Side-chain replacements in a minibinder against a bacterial DUF3575 domain-containing protein

The binder covers a largely hydrophobic stretch of beta strands on a bacterial DUF3575 domain-containing protein, along with adjoining loops that carry charged and polar side chains. It has 66 residues and makes most of its contacts through its second helix. All structures and binding effects described here are computed, not measured.

Target sequence: MKHLFIIPVMLILFSSKLKAQEKPVSKSKFVFGISAPELIHVGLNYRISNSNLIGGSFGLGPSLGTIWTSISLEHRLYVGKNSQSTNQKTWFFRQGTTFFPQARSPRQFTFNLSVGKDFVFRNIKNGFTIDAGVFYLPDSESSSIILIRSLNLWPSLRFQFYFSNK

Starting binder sequence: DLEKMIEALREAASELKSTIDSLEKKLKDNDDDDDDDSERLSFELFANQSIRVSIEIAIDFLAKSA

Each mutant is made from the parent, the best design so far, and every replacement is in the binder.

What do p.Leu23Val and p.Glu39Leu do? In the first helix, binder Leu23 grazes target Ser142. In the second, Glu39 lies against target Ala103 and Arg104, hydrogen-bonds to the Arg104 backbone and forms a salt bridge with Arg107.

Prediction: Predicted binding is far weaker, with no reliable bound arrangement. Leucine cannot pair with arginine, a plausible cause, though the replacements are not separated.

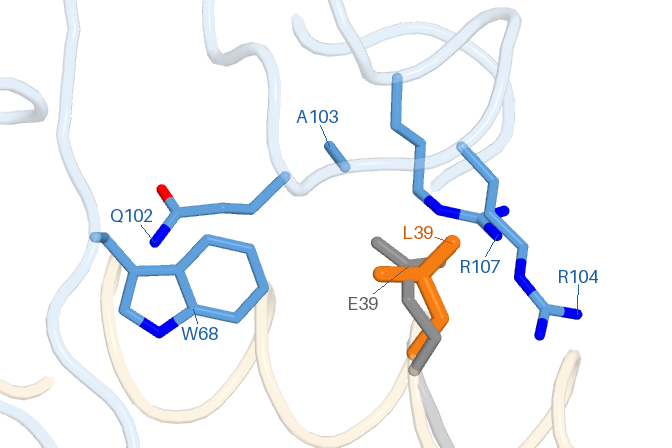
Close-up of p.Glu39Leu, with the old side chain gray, the new one orange, and target residues including Arg104 and Arg107 blue. Throughout, dashed lines are the polar contacts of just the one model drawn; the description keeps to bonds found in a majority of the models.

What about p.Glu39Arg, p.Arg40Ala, p.Glu44Leu and p.Asn48Ala? Binder Glu39 and Arg40 meet target Arg107, Glu44 hydrogen-bonds to target Glu141 and Ser142, and Asn48 touches target Trp154.

Prediction: This is a much poorer predicted binder and cannot be placed confidently. It probably sacrifices polar loop contacts while setting positive charge beside the target's arginines.

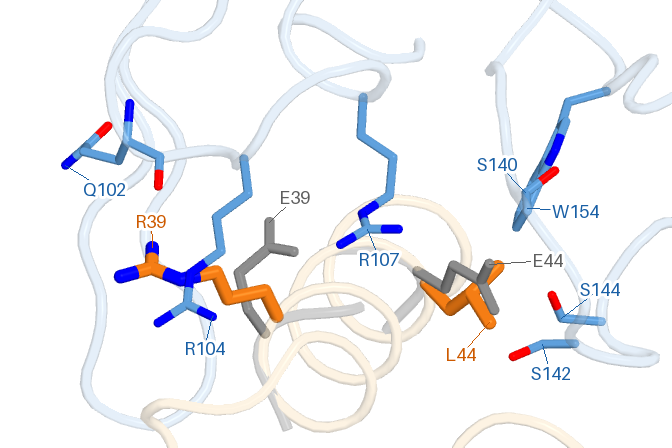
p.Glu44Leu and p.Glu39Arg with target Arg107, Ser142 and Trp154.

How do p.Phe43Trp and p.Ser50Lys fare? Binder Phe43 sits among target Trp68, Phe100, Arg107 and Leu137, and Ser50 against target Ala36, Pro37 and Leu39.

Prediction: The pair is predicted to be very harmful, leaving no dependable complex. Either larger side chain may crowd its site, and lysine may bury a charge.

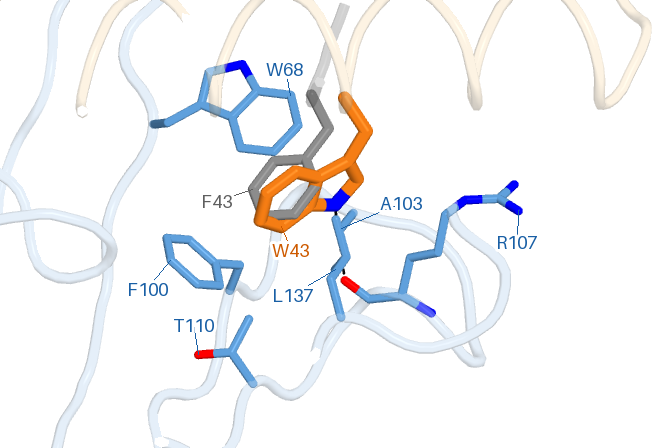
p.Phe43Trp with target Trp68, Phe100 and Leu137.

What follows from p.Phe46Trp, p.Asn48His, p.Ile55Glu and p.Ile57Leu? Binder Phe46 contacts target Pro37, Leu39, Gly61, Ser63 and Trp68. Binder Asn48 meets target Trp154, Ile55 skims target Leu157, and Ile57 touches target Ile34 and Phe159.

Prediction: Predicted binding is much weaker and the binder's placement uncertain. Tryptophan may be too bulky at position 46, but any of the four could contribute.

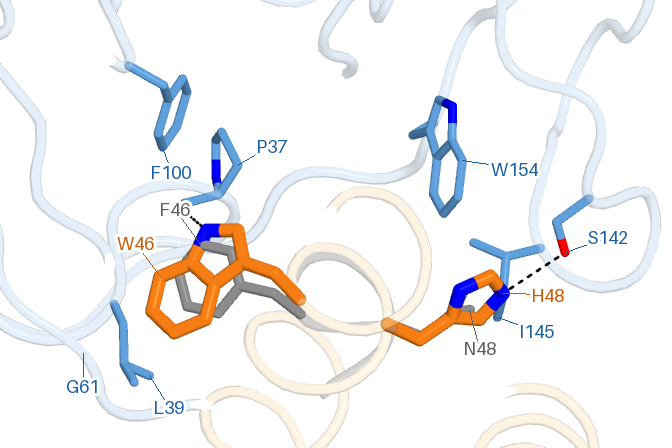
p.Phe46Trp and p.Asn48His with target Pro37, Gly61 and Trp154.

What happens with p.Thr19Asn and p.Glu39Phe? Binder Thr19 rests on target Ser144, while Glu39 pairs with target Arg107.

Prediction: The mutant is a far poorer predicted binder, without a trustworthy pose. An aromatic ring probably cannot substitute for the acid.

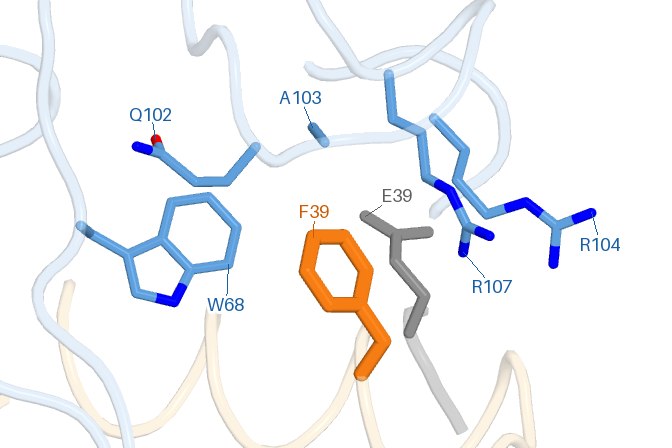
p.Glu39Phe with target Arg104 and Arg107.

What do p.Leu23His, p.Asp36Glu, p.Ser42Leu and p.Leu45Tyr change? Binder Leu23 brushes target Ser142, Asp36 pairs with target Arg104, Ser42 grazes target Thr66 and Trp68, and Leu45 touches target Leu64.

Prediction: Predicted binding is weaker. Leu42 and Tyr45 both contact target Leu64, but Glu36 loses the salt bridge and approaches target Asp139, where repulsion may count against it. Binder Gln49 also loses its hydrogen bond to target Ser63.

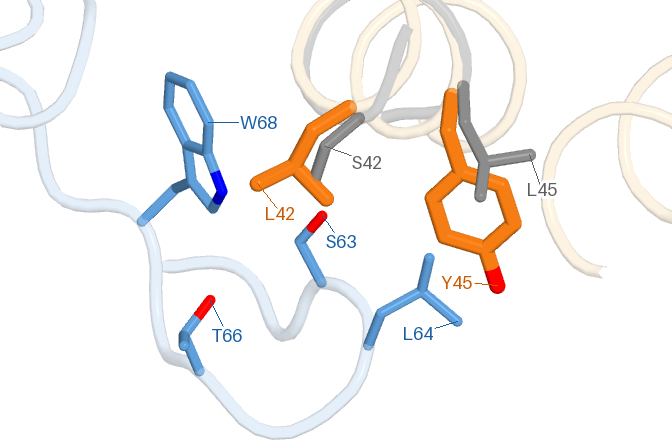
p.Ser42Leu and p.Leu45Tyr with target Leu64 and Trp68.

How about p.Leu16Gln, p.Glu39Trp, p.Ile55Met and p.Ile57Leu? Binder Leu16 meets target Ile146, Glu39 the arginine-bearing loop, Ile55 target Leu157 (lightly), and Ile57 target Ile34 and Phe159.

Prediction: The set is predicted to be strongly harmful, and no convincing complex emerges. Losing the acid at position 39 is again a suspect.

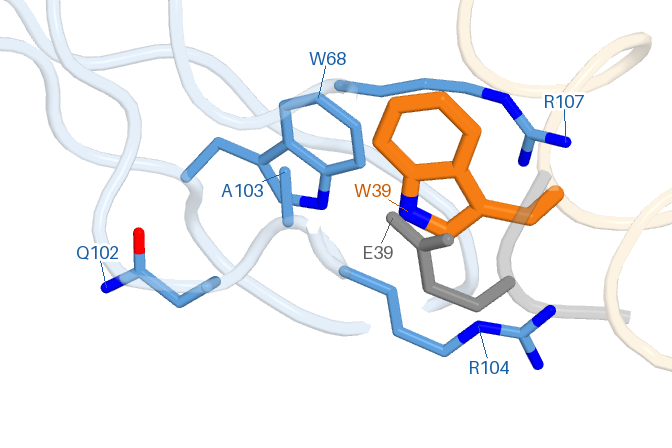
p.Glu39Trp with target Arg104 and Arg107.

What comes of p.Glu39Met, p.Arg40His, p.Asn48Thr and p.Ser50Val? Binder Glu39 and Arg40 contact target Arg107, Asn48 target Trp154, and Ser50 the patch around target Pro37.

Prediction: Predicted binding is far weaker, with the interface unresolved. Methionine offers reach without charge, which suggests that length alone is insufficient at position 39.

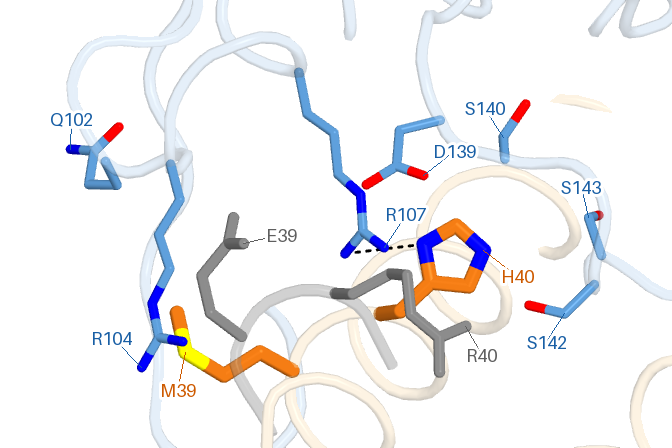
p.Arg40His and p.Glu39Met with target Arg104, Arg107 and Asp139.

What do p.Glu39Lys and p.Leu41Tyr bring? Binder Glu39 pairs with target Arg107, and Leu41 only just reaches target Ser142.

Prediction: This is a much poorer predicted binder, lacking a reliable placement. The target's arginines likely repel the lysine.

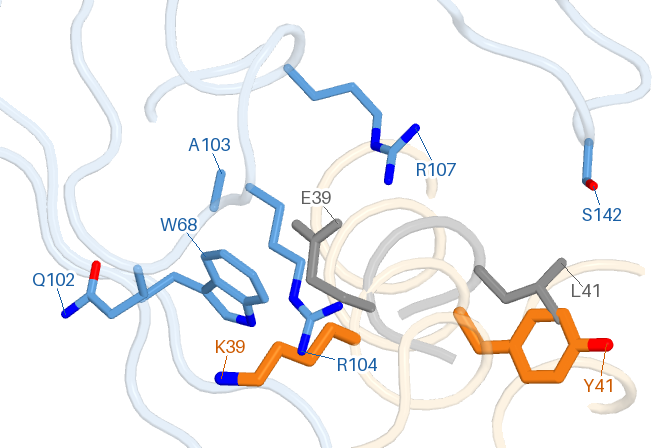
p.Glu39Lys and p.Leu41Tyr with target Arg104, Arg107 and Ser142.

What is the effect of p.Leu16Val and p.Leu45Tyr? These leucines lean on target Ile146 and Leu64, respectively.

Prediction: The pair is predicted to be harmless but no improvement, so the parent stays. Val16 has no lasting contact, Tyr45 still meets target Leu64, and binder Gln49 loses its bond to target Ser63. The lost contacts appear dispensable.

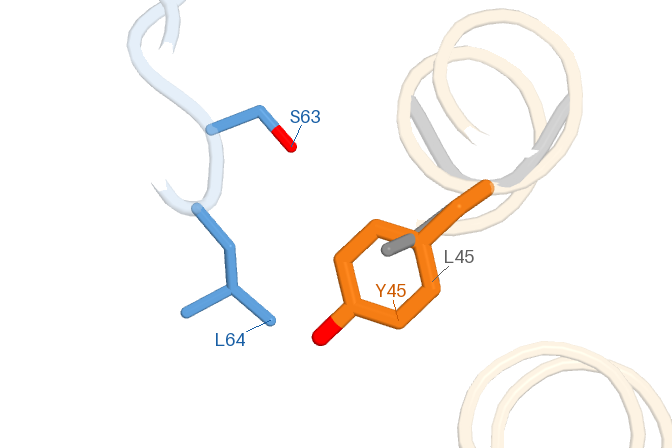
p.Leu45Tyr with target Ser63 and Leu64.

How do p.Ala12Thr, p.Glu39Lys, p.Leu41Gly and p.Leu45Arg perform? Binder Ala12 and Leu41 skim target Ile146 and Ser142, respectively, Glu39 pairs with target Arg107, and Leu45 touches target Leu64.

Prediction: Predicted binding is much weaker, with no credible pose. Charge reversal at position 39 may be responsible, and glycine could also loosen the helix.

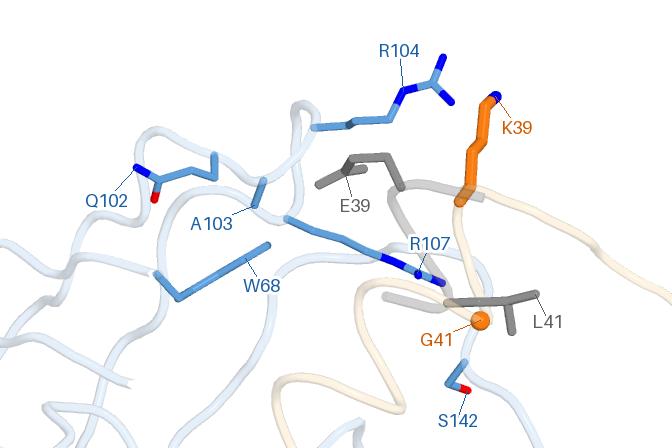
p.Glu39Lys and p.Leu41Gly with target Arg104, Arg107 and Ser142.

What about p.Phe46Tyr and p.Ala58Leu? Binder Phe46 occupies the site lined by target Pro37, Leu39 and Trp68, and Ala58 touches target Phe159.

Prediction: Predicted binding is stronger, and this mutant becomes the parent. Tyr46 keeps the ring contacts and adds hydrogen bonds to the backbone of target Pro37 and Glu38, while Leu58 spans target Leu157 and Phe159. Binder Ser54 gains a bond to the target Ala36 backbone. The new hydroxyl, the fuller hydrophobic packing or both may help.

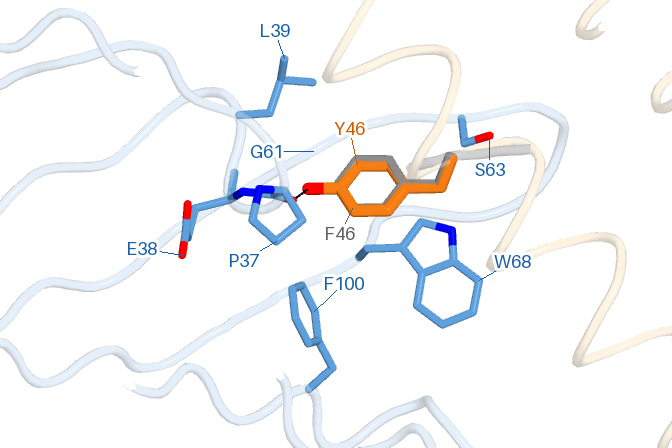
p.Phe46Tyr with target Pro37, Glu38 and Trp68.

What follows from p.Glu39Asp, p.Gln49Arg, p.Val53Glu and p.Ile55Leu? Binder Glu39 pairs with target Arg107, Gln49 bonds to target Ser63, Val53 touches target Leu39, and Ile55 grazes target Leu157.

Prediction: The combination is predicted to be harmful. Asp39 keeps the salt bridge, but Arg49 lacks glutamine's hydrogen bond and Glu53 sets a charge against hydrophobic target Leu39, both plausible costs.

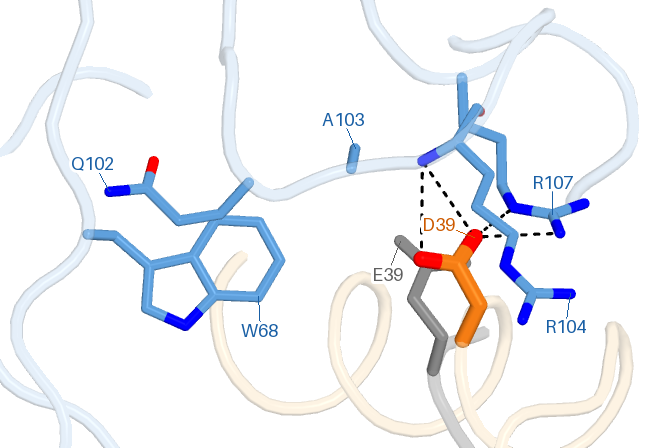
p.Glu39Asp with target Arg104 and Arg107.

What do p.Arg40Tyr, p.Glu44Asp, p.Tyr46His and p.Ile51Trp do? Binder Arg40 and Glu44 engage target Glu141, Tyr46 bonds to target Pro37 and Glu38, and Ile51 contacts target Ala36, Trp154 and Pro155.

Prediction: The result is a poorer predicted binder. Trp51 adds a hydrogen bond to the target Pro155 backbone, but His46 no longer reaches target Glu38, Leu39 or Phe100. Tyr40 and Asp44 release target Glu141, and Asp44 takes over from binder Glu39 in pairing with target Arg107. The losses seem to outweigh the gains.

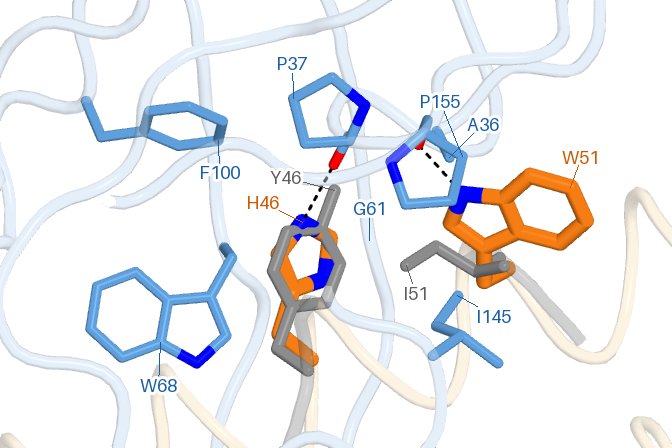
p.Tyr46His and p.Ile51Trp with target Pro37, Trp68 and Pro155.

How do p.Thr19Ala and p.Glu39Asp fare? In this parent, Thr19 brushes target Ser143, and Glu39 holds target Arg104 and Arg107.

Prediction: Predicted binding is essentially unchanged, and the parent is kept. Ala19 grazes target Ser144, while Asp39 preserves the backbone hydrogen bond and salt bridge, so a shorter acid seems sufficient.

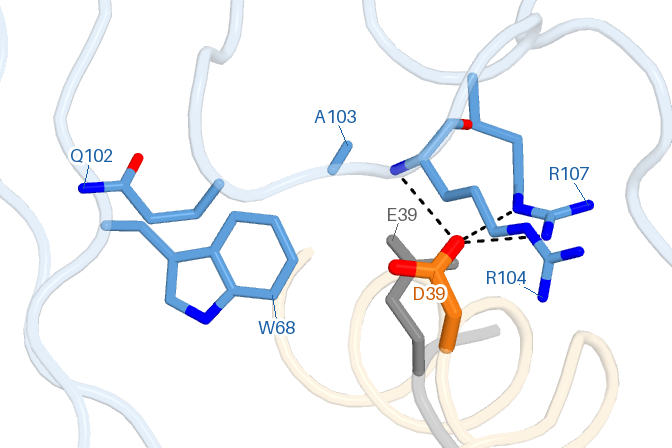
p.Glu39Asp with target Ala103, Arg104 and Arg107.

What happens with p.Glu39Asp, p.Ala47Leu, p.Val53Thr and p.Ile57Val? Binder Glu39 engages the target arginines, Ala47 touches target Trp154, Val53 target Leu39, and Ile57 target Ile34 and Phe159.

Prediction: The set is predicted to be helpful, and all four pass into the new parent. Leu47 reaches target Pro37 and Phe135 as well as Trp154, Asp39 pairs with target Arg104, and Thr53 and Val57 retain the earlier contacts. Filling hydrophobic space at position 47 is a likely reason, although no mutant isolates it.

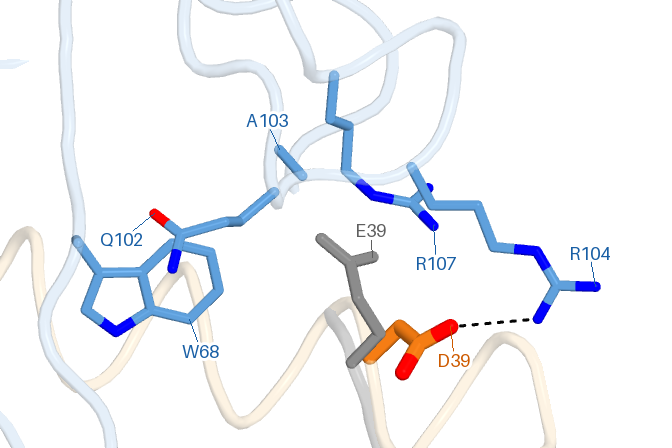
p.Glu39Asp with target Gln102, Arg104 and Arg107.

What comes of p.Leu23Lys, p.Glu44Ser, p.Tyr46Phe and p.Ile51Val? Binder Leu23 has no persistent contact, Glu44 meets target Glu141 and Trp154, Tyr46 bonds to target Pro37 and Glu38, and Ile51 touches target Ala36, Trp154 and Pro155.

Prediction: Together they are predicted to be harmless, with no gain, and are not carried forward. Lys23 forms a salt bridge with target Glu141, perhaps offsetting the hydrogen bonds lost at positions 44 and 46 and Val51's retreat from target Trp154.

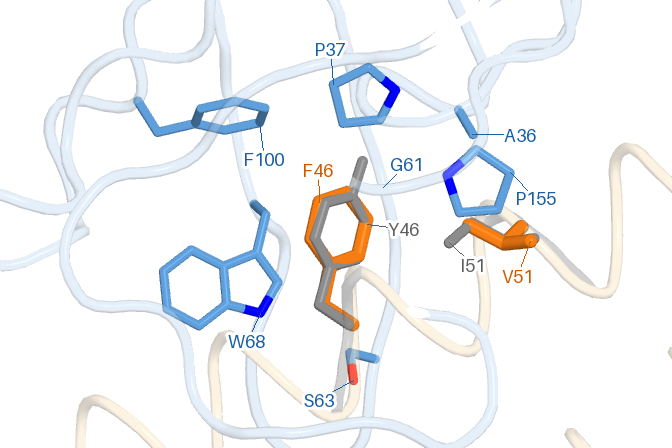
p.Tyr46Phe and p.Ile51Val with target Pro37, Trp68 and Pro155.

The best design overall, a better predicted binder than the start with a confidently modelled interface, carries p.Glu39Asp, p.Phe46Tyr, p.Ala47Leu, p.Val53Thr, p.Ile57Val and p.Ala58Leu.

Final binder sequence: DLEKMIEALREAASELKSTIDSLEKKLKDNDDDDDDDSDRLSFELYLNQSIRTSIEVLIDFLAKSA

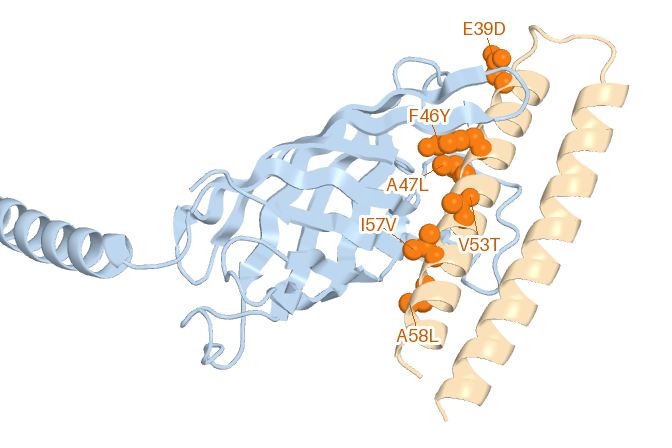
The final complex, with the target pale blue, the binder pale orange and side chains that differ from the start as orange spheres.

The predictions favor a second helix that lays hydrophobic side chains along the target's strands: phenylalanine at binder position 43, tyrosine or phenylalanine at 46, leucines at 47 and 58, and isoleucine or valine at 51 and 57. Tyrosine at 46 can also bond to the target backbone. Facing target Arg104 and Arg107, they favor glutamate or aspartate at binder position 39; every mutant without an acid there is a far poorer predicted binder, though each carries other replacements too. More tentatively, since these also come only in combinations, they argue against tryptophan at 43, 46 or 51, histidine at 46, and charged side chains at 50 or 53.